# Designing a minibinder against a Helicobacter radical SAM protein

The target was a radical SAM protein from Helicobacter sp., and the sequence used may represent just one of its domains.

Target sequence: MHSRWDSVYKTQFFEDRRLYNLSMQWNVVKDSYFKYPREIWIALLNTCNTNCLFCPWFGFSLSKTLRNDYFKTDKKIATAQVENILQYAGKARAKCIFSGPGDPLLDERLGNFVKHAKEYGVSSVEIATNGVLLTPKKFLELVISGVDSWVISVLFTKETYERCEEGFFEVFKQNLIEIAKLIESLKPSLSIHFAIMYEEHRMVEMLVFWNRIVSLSHRIKVTSSCCTGCAGANGEYVD

The starting design was a 69-residue minibinder: MSLEEILQRLIDSVDGDVLQIIAGAASEDHLIVTILIRDPDDPDRYAAARVYELDVNTGEATLLREIRR

Structure prediction before any mutation:
Amino acid sequence: MHSRWDSVYKTQFFEDRRLYNLSMQWNVVKDSYFKYPREIWIALLNTCNTNCLFCPWFGFSLSKTLRNDYFKTDKKIATAQVENILQYAGKARAKCIFSGPGDPLLDERLGNFVKHAKEYGVSSVEIATNGVLLTPKKFLELVISGVDSWVISVLFTKETYERCEEGFFEVFKQNLIEIAKLIESLKPSLSIHFAIMYEEHRMVEMLVFWNRIVSLSHRIKVTSSCCTGCAGANGEYVD
Amino acid sequence: MSLEEILQRLIDSVDGDVLQIIAGAASEDHLIVTILIRDPDDPDRYAAARVYELDVNTGEATLLREIRR
């Protein structure tokens, strides 16, 4: 049974950890289908320090009934169960993503979970956050613990942040400026990504605004998404 | 049975290429596990999402919802 994947595996050195991880993910050695997931996303908790009306996690955004029930009570994965999921992710050589619903930076256990995920052999560790709690100190501590990739979900404008709490945007902006300076001295493989969410009629405003901030470092990558579904899903950003 | 074995059995029960697993809390002994199944004709999309409540001790998985595209 020969496929385009056979040539990749035949040229790989199985003793090398990178080559071992690729071999396990493609499972070609056992002549079977790919059995391991490529990514494992973990929502440690369901609480958040912002009131983002357009947060579409776990397919919960596809069912308002399920989403409403999930948020009725505060939920947190037990430490032992997170450790078991991380061990599985390590065996699978999967990418591990700490994400929402909820913001992972609210979980005081996060640093230890990042460290353990790396020790278990996950292919990379990513944190997806709204960045409000992402101080330069917290950022550096988590990078040292083993974070490989950051996705910072930015809100539309200063007004959005100020509606949540007066002064939020200025603190957030200063934190990002300091993080951009820190990045310059950190390993080149560290990835930092701004995921900009905008409504179509505000696209130019949002992109111009955020581009001024993200241009402080060439290492900060930006993607943008039109969020017409966000407006439709919750109806209003005016609240 | 370990949670690793439970998760792998759940994945193996799915007909298709599992793209992602999304784990969240339900209770002390239960997880909400969402499995995204790749669309073989469009690698940037999933063909289905299945949401389970998973007993971490027994491995019992109750299908709560399936969303197909």

The site combined a target strand, E39 to A43, with a helix bearing Q81, N84, I85, Y88 and K91, and loops around P37 and I77. The binder's first strand paired with the target strand through backbone hydrogen bonds from I21 and A23, while its first helix presented L3, E4, L7, Q8 and I11 to the target's helix and P37 loop.

All structures and outcomes here were computed, and none was measured in a laboratory. Each trial applied one or more swaps to the parent, the best design up to that point, and was compared with it.

Trial 1. The swap L7A was predicted to be very harmful. In the parent, this leucine projected from the binder's first helix onto the target's Y88. With alanine, the complex could not be modelled reliably, so there were no new contacts to inspect. A methyl group probably fell short of the aromatic ring, leaving a gap in the hydrophobic interface. The parent was retained.

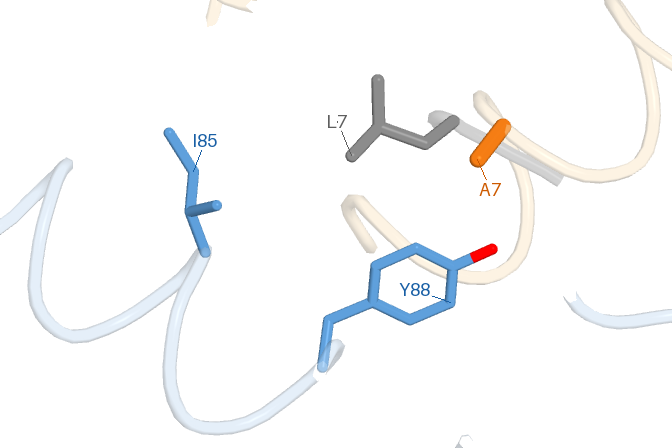
L7A beside target I85 and Y88, with the old side chain gray, the new one orange and the target's residues blue. Throughout, dashed lines are the polar contacts of just the one model drawn; some don't hold up in repeat predictions, and the text doesn't count them.

Trial 2. With I21Y, in the binder's first strand, predicted affinity decreased. Isoleucine had rested against target P37 and made backbone hydrogen bonds with E39 and W41. Tyrosine preserved all of this and also reached target I40, but the binder settled in a different position. The contacts alone did not explain the decrease, though a bulky ring with a polar tip may have fitted poorly in this nonpolar spot. The swap was dropped.

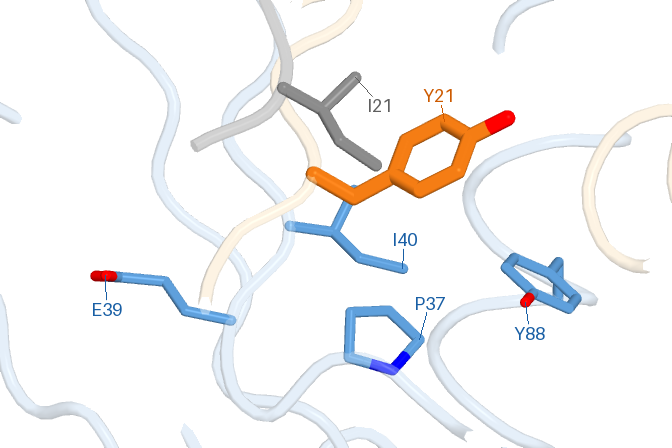
I21Y with target P37, E39, I40 and Y88.

Trial 3. A25P, at the end of the same strand, brought a large increase in predicted affinity. Alanine had touched the target's K75, K76 and I77. Proline kept those neighbors, added A43 and L45, and formed a hydrogen bond from its backbone to target Y70. Its ring probably filled the recess more completely, and its rigidity may have held the strand end in a useful shape. This design became the parent.

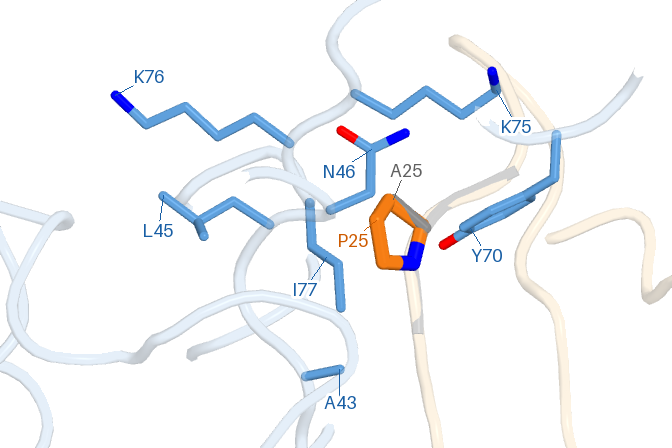
A25P among target A43, L45, Y70, K75, K76 and I77, with the old binder laid onto the new pose.

Trial 4. V18F left predicted affinity essentially unchanged. Valine, in the loop before the binder's first strand, had only grazed target P37, whereas phenylalanine lay across K35, Y36 and P37. The binder moved, bringing its I32 against target L66 but breaking the hydrogen bond between its Q20 and target E39. Covering more of this loop gave no net benefit, and valine stayed.

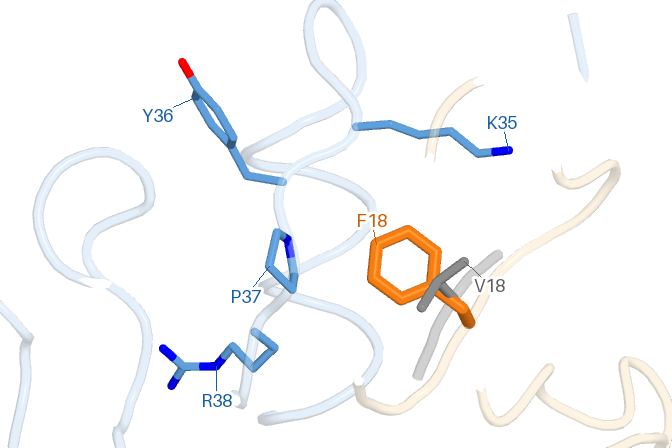
V18F near target K35, Y36, P37 and R38, with the old binder laid onto the new pose.

Trial 5. Predicted affinity fell sharply with V56Q. This binder loop residue had leaned on target Q81. Glutamine maintained the contact and even added a hydrogen bond to Q81, while the binder's placement changed. One plausible reading is that the position needed a nonpolar side chain: an amide must give up its bonds to water when buried, and a new hydrogen bond may not repay that cost. The swap was discarded.

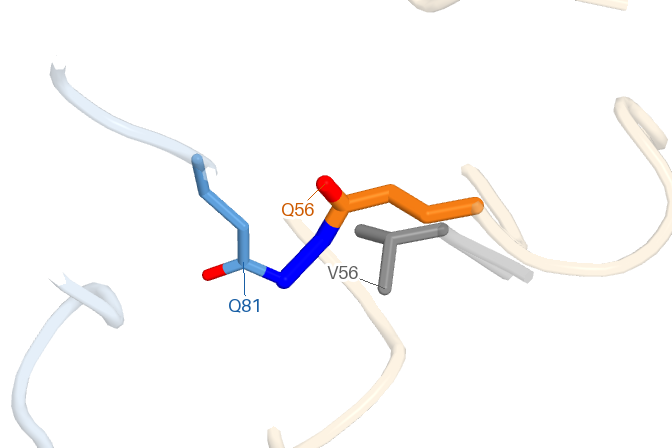
V56Q next to target Q81.

Trial 6. Together, I21W, P25Y and D44L were predicted to be strongly harmful. Tryptophan at binder position 21 lay against target K35, Y36, P37 and Y88, and the position lost its backbone bonds to E39 and W41. Tyrosine at 25 only skimmed the recess that proline had filled, without the bond to target Y70. Binder loop residue 44 went from a faint contact to no lasting one. The binder was displaced, and its I11, Q20 and L31 also lost interactions. The large rings may have pried the strands apart, but no swap could be blamed individually, and none was kept.

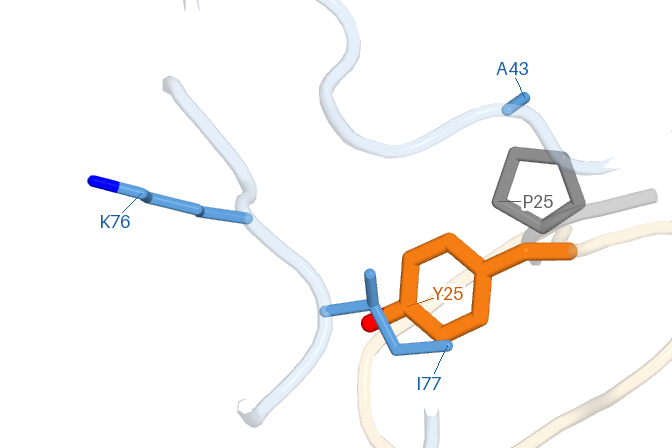
P25Y with target A43, K76 and I77, the old binder laid onto the new pose.

Trial 7. The combination of Q8F, Q20D and Y46L lowered predicted affinity. Binder Q8, in the first helix, had touched and hydrogen-bonded to target Y88, while phenylalanine merely brushed K35. Aspartate at strand position 20 bonded to the backbone of target E39, but brought a negative charge near that acidic residue and no longer reached W41. Binder loop residue 46 lost its contact with target F14. Other contacts came and went as the binder moved. Any of these changes could have contributed, and the parent stood.

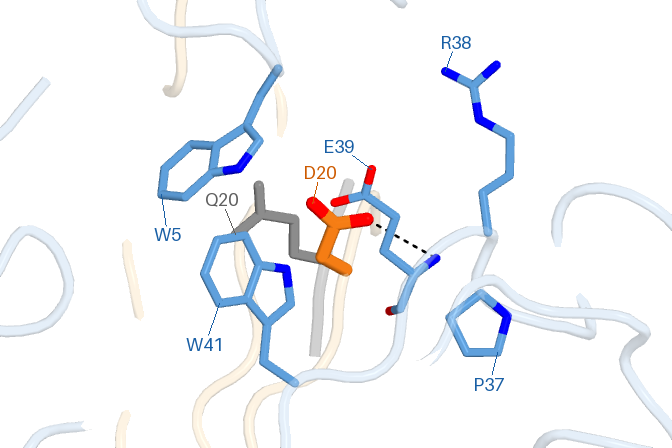
Q20D near target W5, P37, R38, E39 and W41, with the old binder laid onto the new pose.

Trial 8. Q20E alone was predicted to be harmless, though no improvement. Glutamate lay along target E39 and W41 as glutamine had, but replaced the hydrogen bond to E39 with a close approach of like charges. The binder shifted, and its I32 met target L66. This suggested that the hydrogen bond was worth little, and that charge alone might not account for the previous trial. The swap was not adopted.

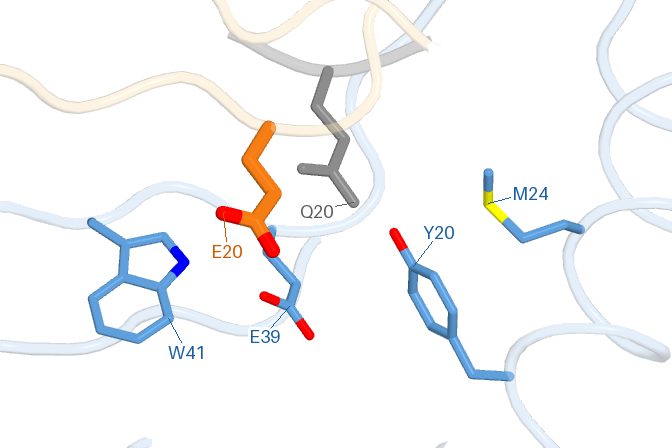
Q20E with target Y20, M24, E39 and W41.

Trial 9. Predicted affinity increased with Q20I. Isoleucine gave up the hydrogen bond but still lay against target E39 and W41, and in the adjusted complex binder I21 lost touch with target I40. The gain therefore did not appear to come from new partners. A nonpolar side chain probably suited the tryptophan ring and the carbon stem of the glutamate, and beta-branched residues such as isoleucine also favor strands. This became the new parent.

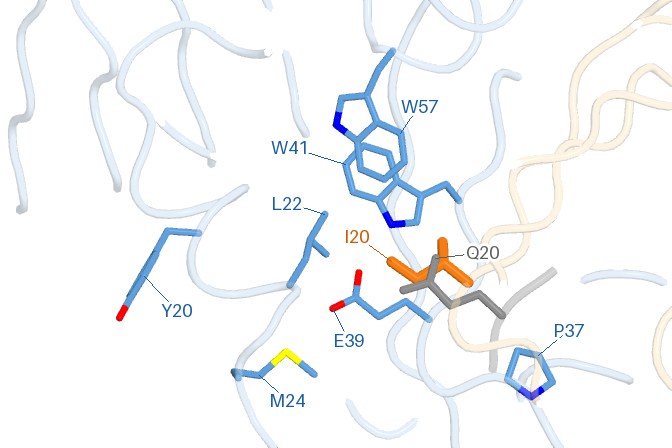
Q20I with target P37, E39, W41 and W57 among its surroundings.

Trial 10. I21F, L31W and L36M together made no appreciable difference to predicted affinity. Phenylalanine at 21 kept the backbone pairing and the contact with target P37, and reached I85. In the binder's second strand, tryptophan at 31 extended from target I77 to Q81 and I85, hydrogen-bonding to Q81, while methionine at 36 made a new contact with target F60. As the binder moved, its L7 gained target I85 and its L3 lost it. A ring at 21 was thus tolerated in this company, but the extra contacts brought no net gain, and the swaps were set aside.

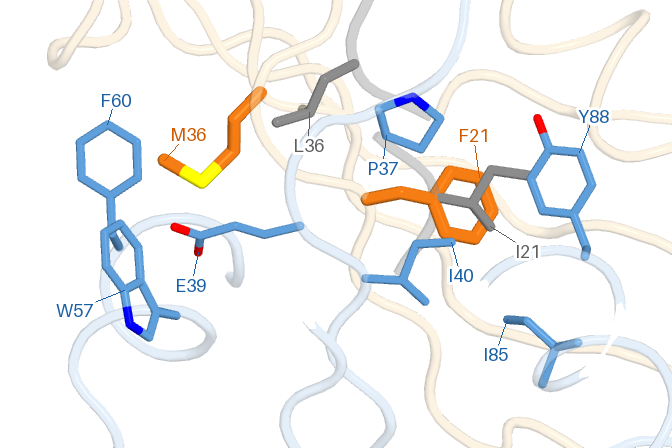
I21F and L36M with target P37, I40, W57, F60, I85 and Y88.

Trial 11. V18I was predicted to be harmful. The binder's valine had lightly touched target Y36 and P37, and isoleucine lay against K35 instead. Binder I11, V14 and G16 also gained interactions with K35, but binder L19 lost its backbone hydrogen bond to target E39. Since the larger phenylalanine had been tolerated in an earlier parent, size alone was an unlikely cause. More probably, the loop rearranged at the expense of the strand pairing. Valine was kept.

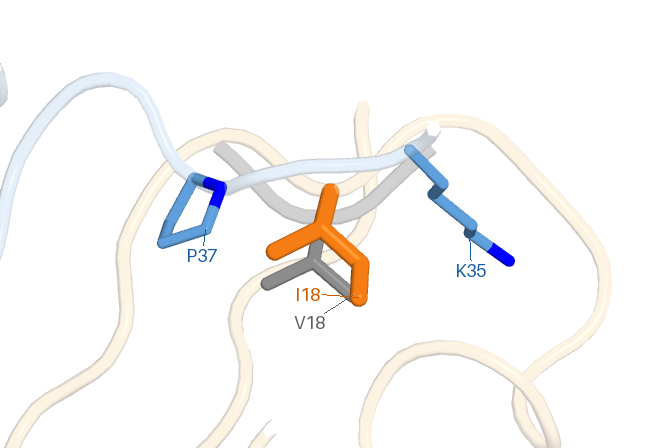
V18I near target K35 and P37, with the old binder laid onto the new pose.

Trial 12. The swap L64I, in the binder's fourth strand, was neutral for predicted affinity. Leucine had glanced off target L66, and isoleucine made an equally faint contact with T65. Binder Q8 also eased away from target Y88 as the complex adjusted. Exchanging similar hydrophobic residues at the rim apparently mattered little, and the parent remained.

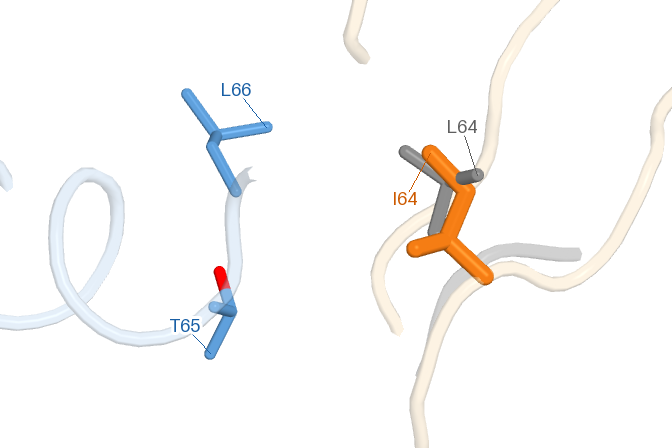
L64I beside target T65 and L66.

Trial 13. Predicted affinity held steady with D41E. Neither acidic residue in this binder loop made a persistent contact with the target, although the binder moved and its I67 met target F60. Lengthening a side chain away from the interface, with the same charge, offered little to gain or lose. The swap was not carried forward.

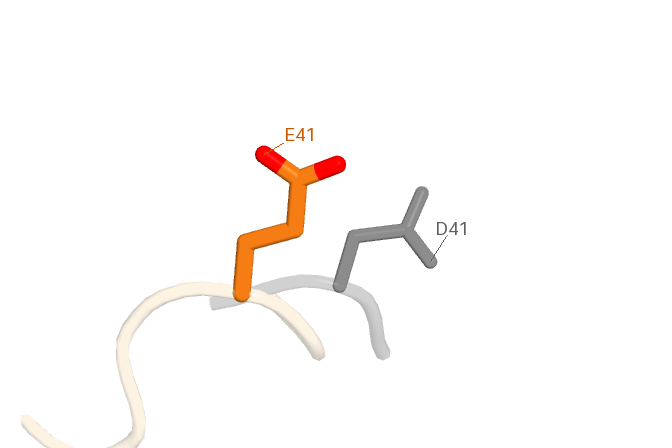
D41E, with the old binder laid onto the new pose and no target residue near enough to be drawn.

Trial 14. I21L, I22E and G24N, all in the binder's first strand, were jointly predicted to be helpful. Leucine at 21 preserved the backbone pairing and touched target I40 as well as P37. Glutamate at 22 stayed against target W41 but gave up isoleucine's contact with F58. Asparagine at 24 rested on target A43 and L62, where glycine had made only fleeting contacts. The binder shifted, and its I11 left target Y88. A closer fit at 21 or 24 could explain the gain, but no swap was tested alone. All three passed into the new parent.

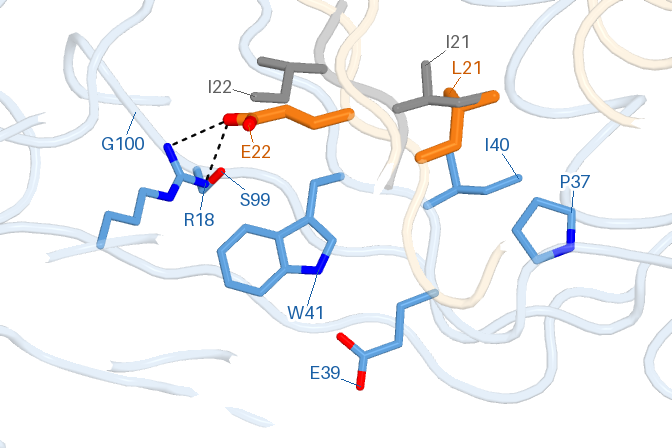
I21L and I22E with target R18, P37, E39, I40, W41, S99 and G100.

Trial 15. L3E, R45A and V56K together caused a steep drop in predicted affinity. Binder L3, in the first helix, had covered target Q81, N84 and I85, and binder V56 had touched Q81, while loop residue R45 had no stable partner on the target. The variant yielded no trustworthy model of the complex. Putting charges in place of interface hydrophobes was the likeliest cause, in keeping with V56Q, though the effects could not be separated. The parent was retained.

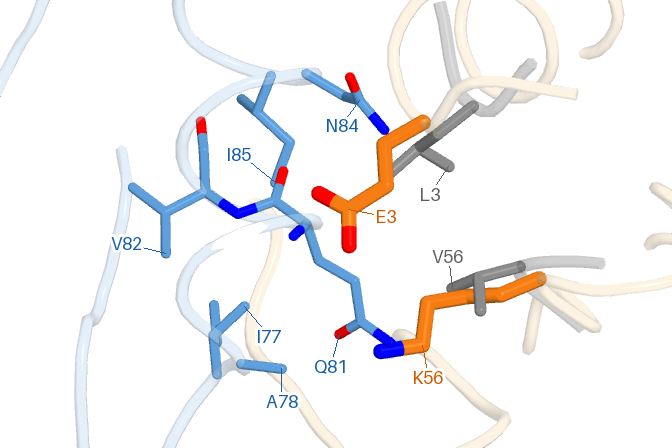
L3E and V56K near target I77, Q81, N84 and I85, with the variant laid onto the earlier design's pose.

Trial 16. As a group, E4D, D44N and V56I were predicted to be harmless but unhelpful. Aspartate at helix position 4 kept the contact with target Y88 and formed a salt bridge with K91. Binder residue 44 remained clear of the target, and isoleucine at 56 leaned on target Q81 as valine had, despite some movement of the binder. This fitted a preference for nonpolar residues at 56. The swaps were not kept.

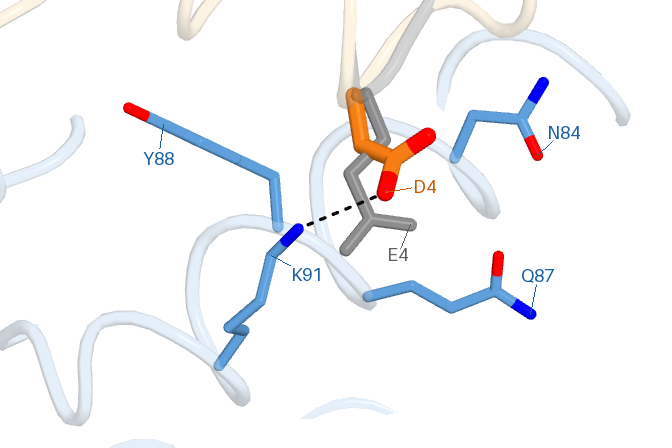
E4D with target N84, Q87, Y88 and K91.

The best design overall came from trial 14 and carried Q20I, I21L, I22E, G24N and A25P. Its interface was modelled with confidence, and its predicted affinity was far above that of the starting design.

Final sequence: MSLEEILQRLIDSVDGDVLILEANPASEDHLIVTILIRDPDDPDRYAAARVYELDVNTGEATLLREIRR

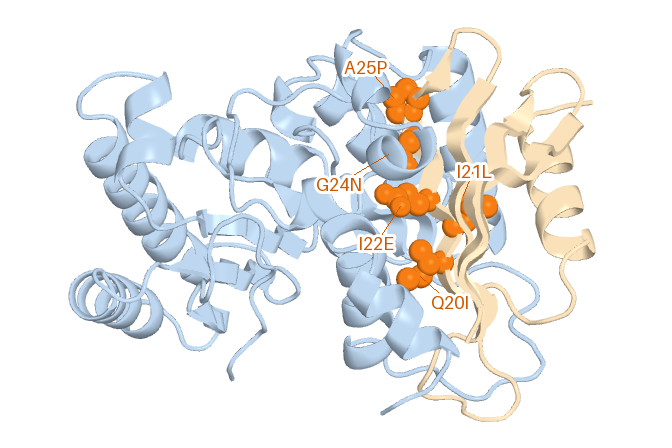
The whole final complex, with the target pale blue, the binder pale orange and the side chains that differ from the start as orange spheres.

The predictions favored a binder strand paired with target R38 to A43 through the backbones of binder residues 19, 21 and 23. Along it, they favored isoleucine at 20 against target W41, a moderately sized aliphatic residue at 21 by P37 and I40, and above all proline at 25 in the recess formed by A43, L45 and K75 to I77. E22 and N24 were supported only as part of a group. Facing the target helix, the predictions favored leucine at binder position 7 against Y88, a nonpolar residue at 56 against Q81 and, less certainly, L3 over I85 and Q8 bonded to Y88. They argued against shrinking L7, making position 56 polar, placing tyrosine at 21, or gaining loop contacts at the cost of strand pairing.